# Shaping a nanobody against a RelE/ParE family toxin

The target, a bacterial type II toxin-antitoxin system RelE/ParE family toxin: MAYKLAIPEHTEHQIDKCISYIVNTLRNPSAASAVLDDIEHAYDLLEETAESFAFCKDPYLQSKGYRKLTLEKHDYVFIYRVDGETVYLAGFFHMLENYRTKL

The starting binder, a nanobody (VHH): QVQLVESGGGMVQPGGSLRLSCAASGFNISLRKMHWVRRAPGKGPEWVSTIAPFSFFISYADSVEGRFTISRDNAKNTLYLQMNSLKPEDTALYYCAKPKRGLDGSIKFYWGQGTQVTVSS

Predicted starting complex, target first:
Amino acid sequence: MAYKLAIPEHTEHQIDKCISYIVNTLRNPSAASAVLDDIEHAYDLLEETAESFAFCKDPYLQSKGYRKLTLEKHDYVFIYRVDGETVYLAGFFHMLENYRTKL
Amino acid sequence: QVQLVESGGGMVQPGGSLRLSCAASGFNISLRKMHWVRRAPGKGPEWVSTIAPFSFFISYADSVEGRFTISRDNAKNTLYLQMNSLKPEDTALYYCAKPKRGLDGSIKFYWGQGTQVTVSS
């Protein structure tokens, strides 16, 4: 089963902001590269099997059909939903963020 | 689904320049790591350059660093390779490549058909 990713500009900006912080503020391009690799792994998982991952536990997000995919090696999550054959990547967050208010 | 189409190759004299293009469809090029790879006559694939998402990381093979520049135009969903100061050893079929990690952890690549670059007097 294959899905197409729809990645809105705000989600691209969230990723950009995360990686820019690691590169420019933390001065750790090696870590930033590792996070990017983990993100691309998540893209591949979603394109293949997006409906395998759990819905968000937050009742509001769950009622909207949002699912959560935690990166394999880093403390970041994608919040997304599936509409037919399309995966809409609604946001990218650190696990400790209060992302309910940002969706 | 995923399609990559390379263009811009040709014949050029040593010291000349070419700009290769890779038009992508089926995915957003700005969000994915992209590579240029070349295959010289009688040789296997040789990595040339990599550009990471958002252009945070750009790297080159030692043999081309300082002469080649990888870039992308996100609005056109197109990857570029500007090749300057070309040498006969740069003669090859040039491909752009997009990696994909399978569920089993293996790495596969999507490739285009390639574009031929020939550097000779």
């Amino acid at each position: 089963m294959a899905y197409k990713l729809a990645i809105p500009e705000h989600t691209e900006h969230q990723i950009d902001k995360c990686i820019s912080y690691i590169v420019n503020t933390l001065r750790n391009p090696s870590a930033a590269s590792a996070v990017l690799d983990d993100i691309e792994h998540a893209y591949d998982l979603l394109e293949e099997t997006a409906e395998s991952f759990a819905f968000c536990k937050d009742p509001y997000l769950q009622s909207k059909g949002y699912r959560k995919l935690t990166l394999e090696k880093h403390d970041y999550v994608f919040i997304y939903r599936v509409d037919g054959e399309t995966v809409y990547l609604a946001g990218f967050f650190h696990m400790l963020e209060n992302y309910r208010t940002k969706l | 689904q995923v399609q990559l189409v390379e263009s811009g190759g040709g014949m050029v004299q040593p010291g000349g320049s070419l700009r290769l293009s890779c038009a992508a469809s089926g995915f957003n090029i700005s969000l994915r790591k992209m590579h240029w790879v070349r295959r010289a006559p009688g040789k296997g694939p040789e990595w040339v350059s990599t550009i990471a998402p958002f252009s945070f990381f750009i790297s080159y093979a030692d043999s081309v660093e300082g002469r080649f520049t990888i870039s992308r135009d996100n609005a056109k969903n197109t990857l570029y390779l500007q090749m300057n100061s070309l040498k006969p050893e740069d003669t090859a079929l040039y491909y752009c490549a997009k990696p994909k990690r399978g569920l089993d952890g293996s790495i596969k690549f999507y490739w285009g058909q390639g574009t031929q670059v020939t550097v000779s007097s």

The site is mostly helical. It combines nonpolar target residues, including Ile15, Ile19 and Leu36, with an acidic stretch formed by Asp37, Glu40, Asp44, Glu47 and Glu48. The nanobody meets it with its three binding loops, CDR1, CDR2 and CDR3. Numbering is sequential along each chain and follows no antibody scheme.

Every structure and binding outcome described here is computed rather than measured.

## Step 1: Phe56→Tyr

Q: In the binder's CDR2, Phe56 rests against target Ile19 and Ser20. Does tyrosine here gain or lose affinity relative to the starting design?

A: It gains predicted affinity and is carried forward. Tyr56 preserves that packing and hydrogen-bonds to target Asp16, including its backbone. The added hydroxyl probably lets one ring serve both nonpolar and polar neighbors.

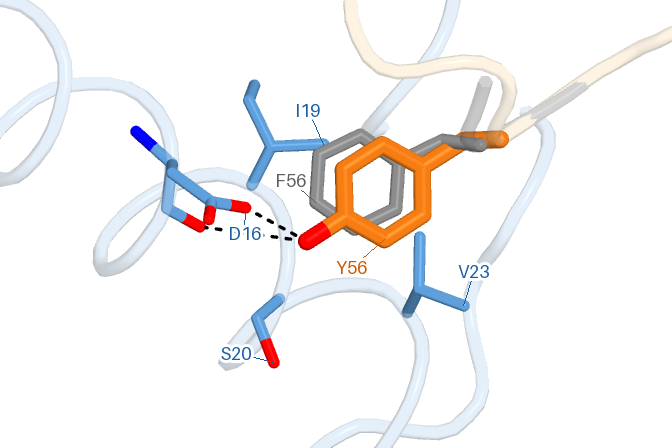
Phe56→Tyr, with the old side chain gray, the new one orange, and target Asp16, Ile19, Ser20 and Val23 blue. Each close-up shows one of several predicted models, with close polar atoms joined by dashes; some don't hold up in repeat predictions, and the text doesn't count them.

## Step 2: Ala52→Asp

Q: Binder Ala52, in CDR2, has no lasting contact with the target. Would you keep or drop a change to aspartate?

A: Keep it; predicted binding improves. Asp52 lies against target Leu36. Among other shifts, binder Ser30 gains a hydrogen bond to target Glu12, while binder Tyr56 loses its bond to the target backbone. Aspartate beside leucine hardly explains the gain, so the effect may be indirect.

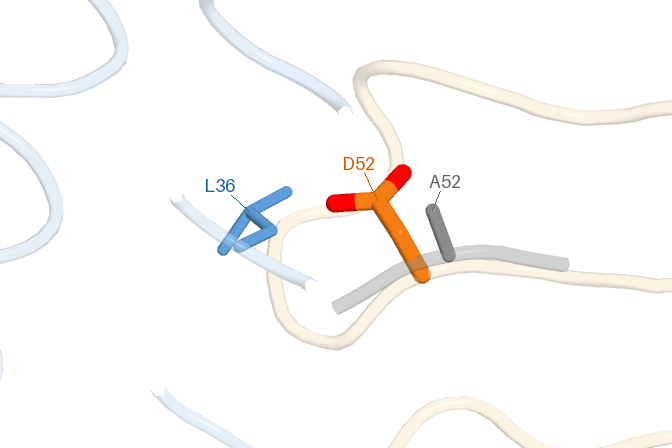
Ala52→Asp beside target Leu36.

## Step 3: Pro53→Leu

Q: Binder Pro53, in CDR2, only grazes target Leu36 and Glu40. True or false: with leucine here, the nanobody binds less well than the best design so far.

A: True, it is predicted to bind less well, so proline stays. Leu53 packs against both residues, but binder Asp52 now sits near the like charges of target Asp37 and Glu40. Proline may hold the loop in a shape that avoids this repulsion.

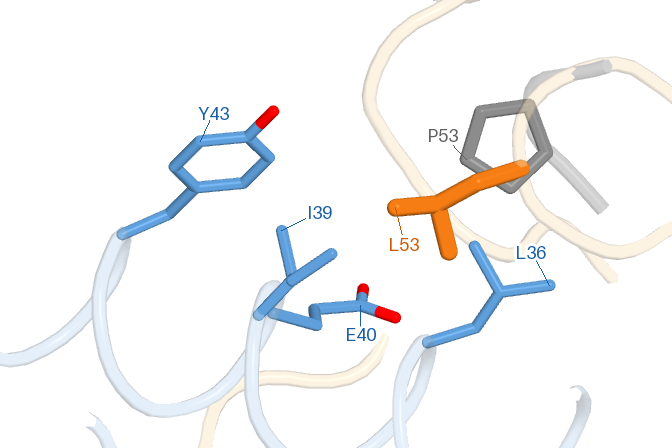
Pro53→Leu with target Leu36, Ile39, Glu40 and Tyr43.

## Step 4: Arg32→His

Q: Binder Arg32, in CDR1, forms salt bridges with target Glu40, Asp44 and Glu47 and leans on Tyr43. Does histidine raise or lower affinity?

A: It lowers the computed affinity, and arginine remains. His32 retains only the contact with target Tyr43. Shorter and mostly uncharged, histidine is probably a poor partner for this acidic cluster.

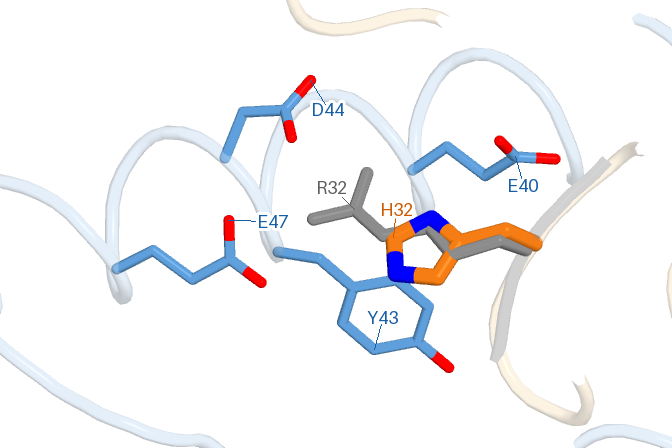
Arg32→His with target Glu40, Tyr43, Asp44 and Glu47.

## Step 5: Arg101→Tyr

Q: Binder Arg101, in CDR3, touches target His41, and its backbone hydrogen-bonds to target Asp44. Is tyrosine here a change to keep or to drop?

A: Drop it; modelled binding suffers. Tyr101 holds those contacts and adds packing against target Glu40 and Asp44, but binder Lys100 loses its salt bridge to target Glu47. Extra packing apparently cannot replace positive charge near an acidic surface.

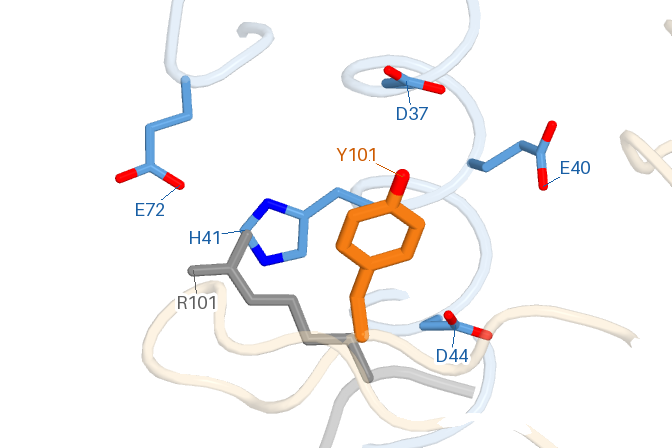
Arg101→Tyr among target Asp37, Glu40, His41, Asp44 and Glu72.

## Step 6: Phe57→Ile

Q: Binder Phe57, in CDR2, covers target Val23, Pro29, Ala32, Ser33 and Leu36. True or false: isoleucine here weakens binding.

A: False; predicted binding is now better, and Ile57 joins Tyr56 and Asp52 in the best design so far. It touches the same target residues except Leu36, while binder Lys33 gains hydrogen bonds to target Ser33. A more compact nonpolar side chain may let its neighbors settle closer.

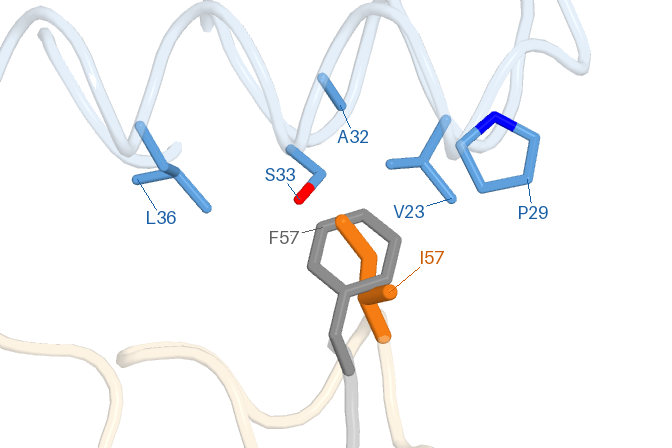
Phe57→Ile with target Val23, Pro29, Ala32, Ser33 and Leu36.

## Step 7: Leu31→His

Q: Binder Leu31, in CDR1, sits against target Leu5, Ile7 and Tyr43. Is affinity gained or lost with histidine?

A: Neither; predicted affinity is about the same, and leucine stays. His31 gives up target Leu5 but touches and hydrogen-bonds to Glu12. The new polar contact may offset the lost nonpolar one.

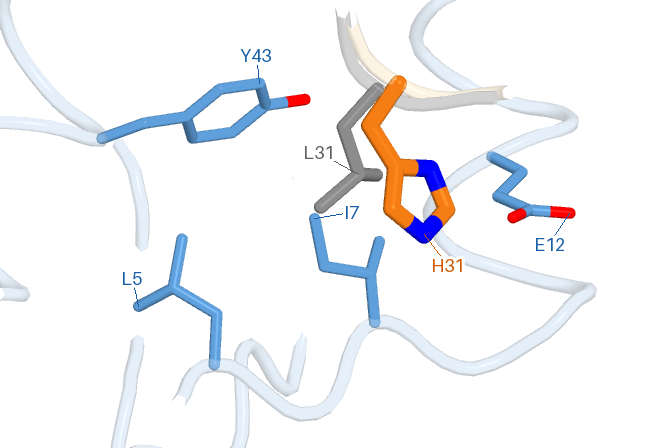
Leu31→His near target Leu5, Ile7, Glu12 and Tyr43.

## Step 8: Phe54→Leu

Q: Binder Phe54, in CDR2, lies across target Ile15, Asp16 and Ile19. Would you keep a leucine variant or drop it?

A: Drop it; predicted binding suffers badly. Leu54 reaches the same residues, so its own contacts do not explain so large a loss. Elsewhere, binder Lys33 loses its hold on target Ser33 and Leu36, suggesting that the broad ring helps seat the wider interface.

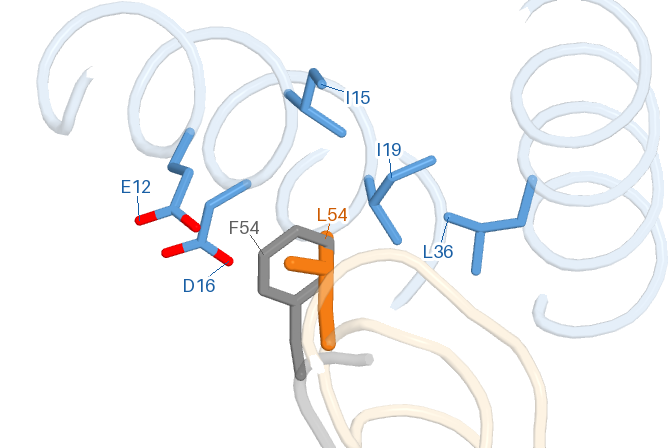
Phe54→Leu with target Glu12, Ile15, Asp16, Ile19 and Leu36.

## Step 9: Tyr56→Asn

Q: Binder Tyr56 hydrogen-bonds to target Asp16 and presses against it, Ile19, Ser20 and Val23. True or false: an asparagine variant falls short of the best design so far.

A: True, it is expected to bind less well, so tyrosine remains. Asn56 only hydrogen-bonds to target Ser20. A polar group without the ring's packing seems insufficient.

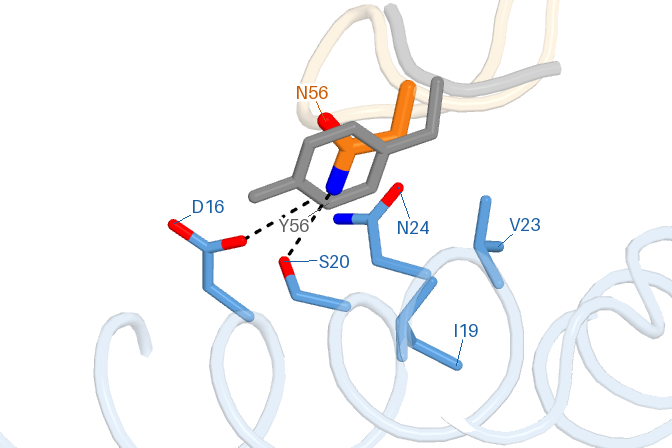
Tyr56→Asn beside target Asp16, Ile19, Ser20, Val23 and Asn24.

## Step 10: Ile57→Asn

Q: Binder Ile57 nestles among target Val23, Pro29, Ala32 and Ser33. Does affinity rise or fall with asparagine?

A: Predicted affinity falls sharply, and isoleucine stays. Asn57 finds no stable contact, and binder Phe54 loses touch with target Ile19. Since asparagine is close to isoleucine in size, its polarity is the likely problem on this largely nonpolar patch.

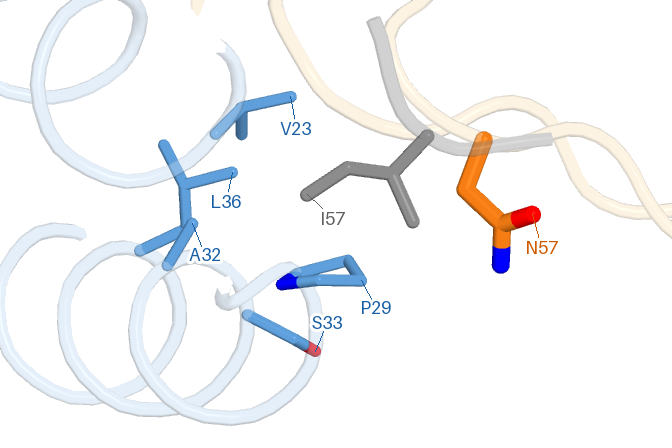
Ile57→Asn with target Val23, Pro29, Ala32, Ser33 and Leu36.

## Step 11: Arg32→Val

Q: Binder Arg32 now touches target Glu40 and Tyr43 and forms salt bridges with Asp44 and Glu47. Should a change to valine be kept or dropped?

A: Drop it; computed binding weakens. Val32 reaches only target Glu40. As with histidine, the salt bridges vanish, which suggests that this position needs length and positive charge.

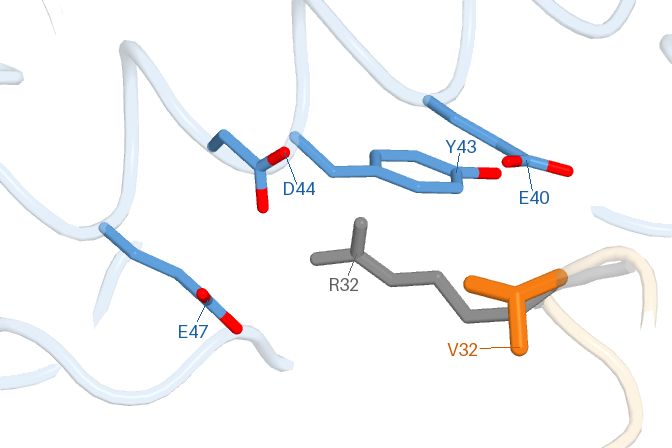
Arg32→Val near target Glu40, Tyr43, Asp44 and Glu47.

## Step 12: Ile57→Tyr

Q: Binder Ile57 contacts target Val23, Pro29, Ala32 and Ser33. True or false: with tyrosine in its place, the nanobody no longer binds as well.

A: True, it is predicted to bind far less well, and the change is discarded. Tyr57 touches only target Pro29. Phenylalanine already trails isoleucine here, and a hydroxyl probably makes the ring harder still to accommodate.

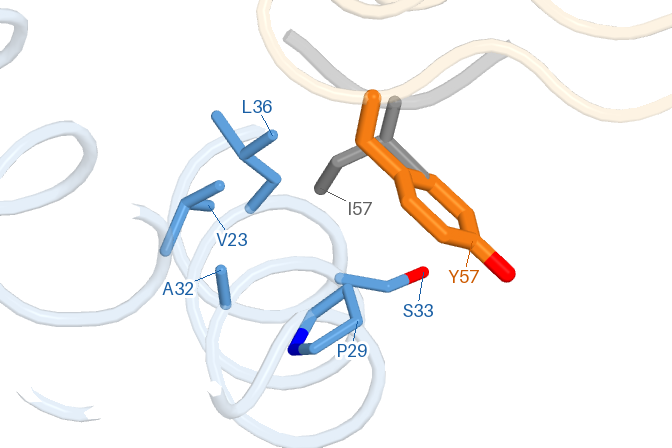
Ile57→Tyr with target Val23, Pro29, Ala32, Ser33 and Leu36.

## Step 13: Phe54→His

Q: Binder Phe54 rests on target Ile15, Asp16 and Ile19. Does a histidine variant gain or lose affinity?

A: It loses modelled affinity, so phenylalanine stays. His54 keeps target Asp16 but leaves both isoleucines. The setback is smaller than with leucine, so a flat ring may matter here as well as nonpolar character.

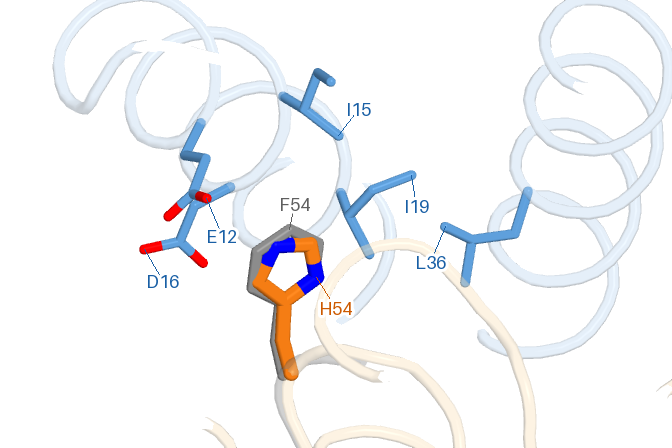
Phe54→His among target Glu12, Ile15, Asp16, Ile19 and Leu36.

## Step 14: Arg101→Leu

Q: Binder Arg101 touches target His41, bonds through its backbone to Asp44, and now forms a salt bridge with target Glu72. Would you keep or drop leucine here?

A: Drop it; predicted binding suffers. Leu101 preserves the other contacts but cannot form the salt bridge. Together with the tyrosine result, this points to a role for positive charge.

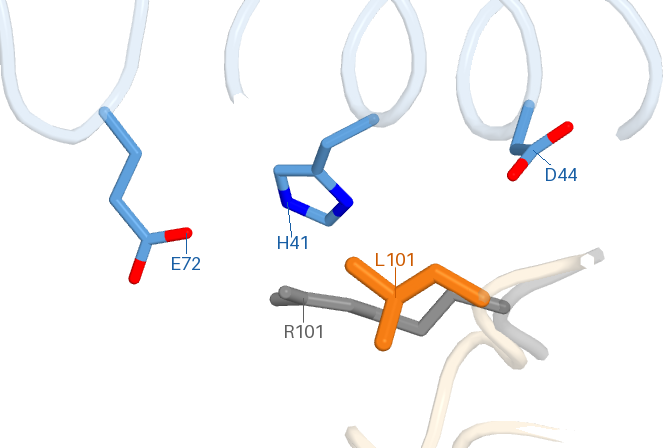
Arg101→Leu beside target His41, Asp44 and Glu72.

## Step 15: Leu31→Phe

Q: Binder Leu31 meets target Leu5, Ile7 and Tyr43. True or false: phenylalanine here binds less well than the best design so far.

A: False; it is predicted to bind about as well, and leucine is retained. Phe31 keeps target Ile7 and Tyr43 but loses Leu5. Histidine also loses Leu5 without a clear cost, so that contact appears dispensable.

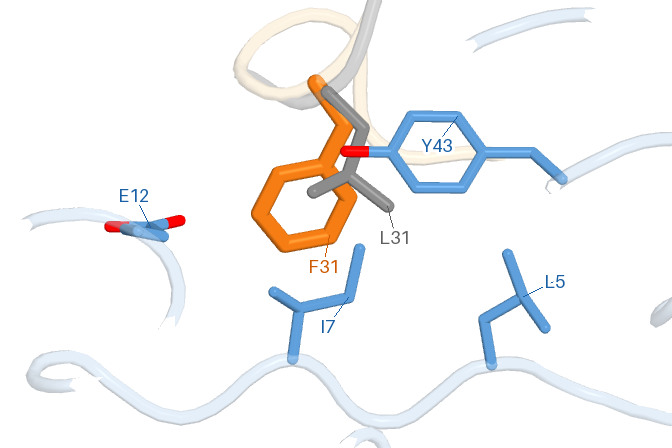
Leu31→Phe with target Leu5, Ile7, Glu12 and Tyr43.

## Step 16: Pro53→Arg

Q: Binder Pro53 rests against target Leu36. Does arginine bring a gain or a loss in affinity?

A: A predicted loss, so proline remains. Arg53 keeps that contact and adds a salt bridge to target Glu12. However, binder Lys33 loses target Ser33 and Leu36, and binder Arg101 sits near the like charge of target Lys73. Replacing proline again seems to disturb the fit elsewhere.

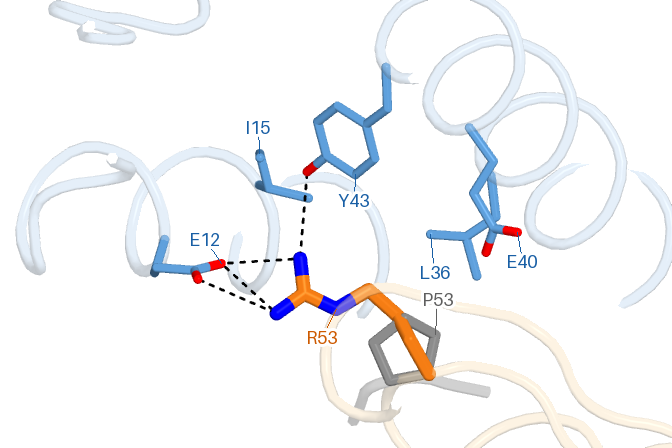
Pro53→Arg among target Glu12, Ile15, Leu36, Glu40 and Tyr43.

## The resulting design

The best design overall carries Ala52→Asp/Phe56→Tyr/Phe57→Ile. It is predicted to bind far better than the starting nanobody, and its interface is modelled with confidence.

Its sequence: QVQLVESGGGMVQPGGSLRLSCAASGFNISLRKMHWVRRAPGKGPEWVSTIDPFSYIISYADSVEGRFTISRDNAKNTLYLQMNSLKPEDTALYYCAKPKRGLDGSIKFYWGQGTQVTVSS

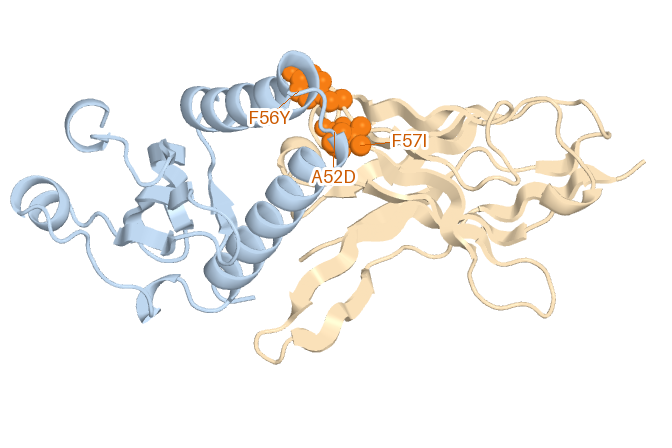
The whole final complex, with the target pale blue, the binder pale orange, and the side chains changed by Ala52→Asp/Phe56→Tyr/Phe57→Ile as orange spheres.

## What this target wants from a binder

The predictions favor long, positively charged side chains opposite the target's acidic residues. Binder Arg32 pairs with target Asp44 and Glu47, and binder Arg101 with target Glu72. Binder Lys33 and Lys100 also form salt bridges, though no step tests them directly.

On the nonpolar part of the site, the predictions favor closely matched shapes in the binder's CDR2. Position 54 prefers a nonpolar aromatic ring over target Ile15 and Ile19. Position 56 prefers a ring with a hydroxyl for target Asp16, and position 57 a compact nonpolar side chain by target Val23, Pro29 and Ala32. Binder Pro53 probably supports the loop's shape, Asp52 helps for unclear reasons, and position 31 accepts leucine, histidine or phenylalanine.

The modelled results argue against removing the binder's charge at 32 or 101, shrinking or removing the rings at 54 and 56, placing polar groups at 57, or trading Pro53 for a longer side chain. A new contact is best judged alongside what the rest of the interface gives up.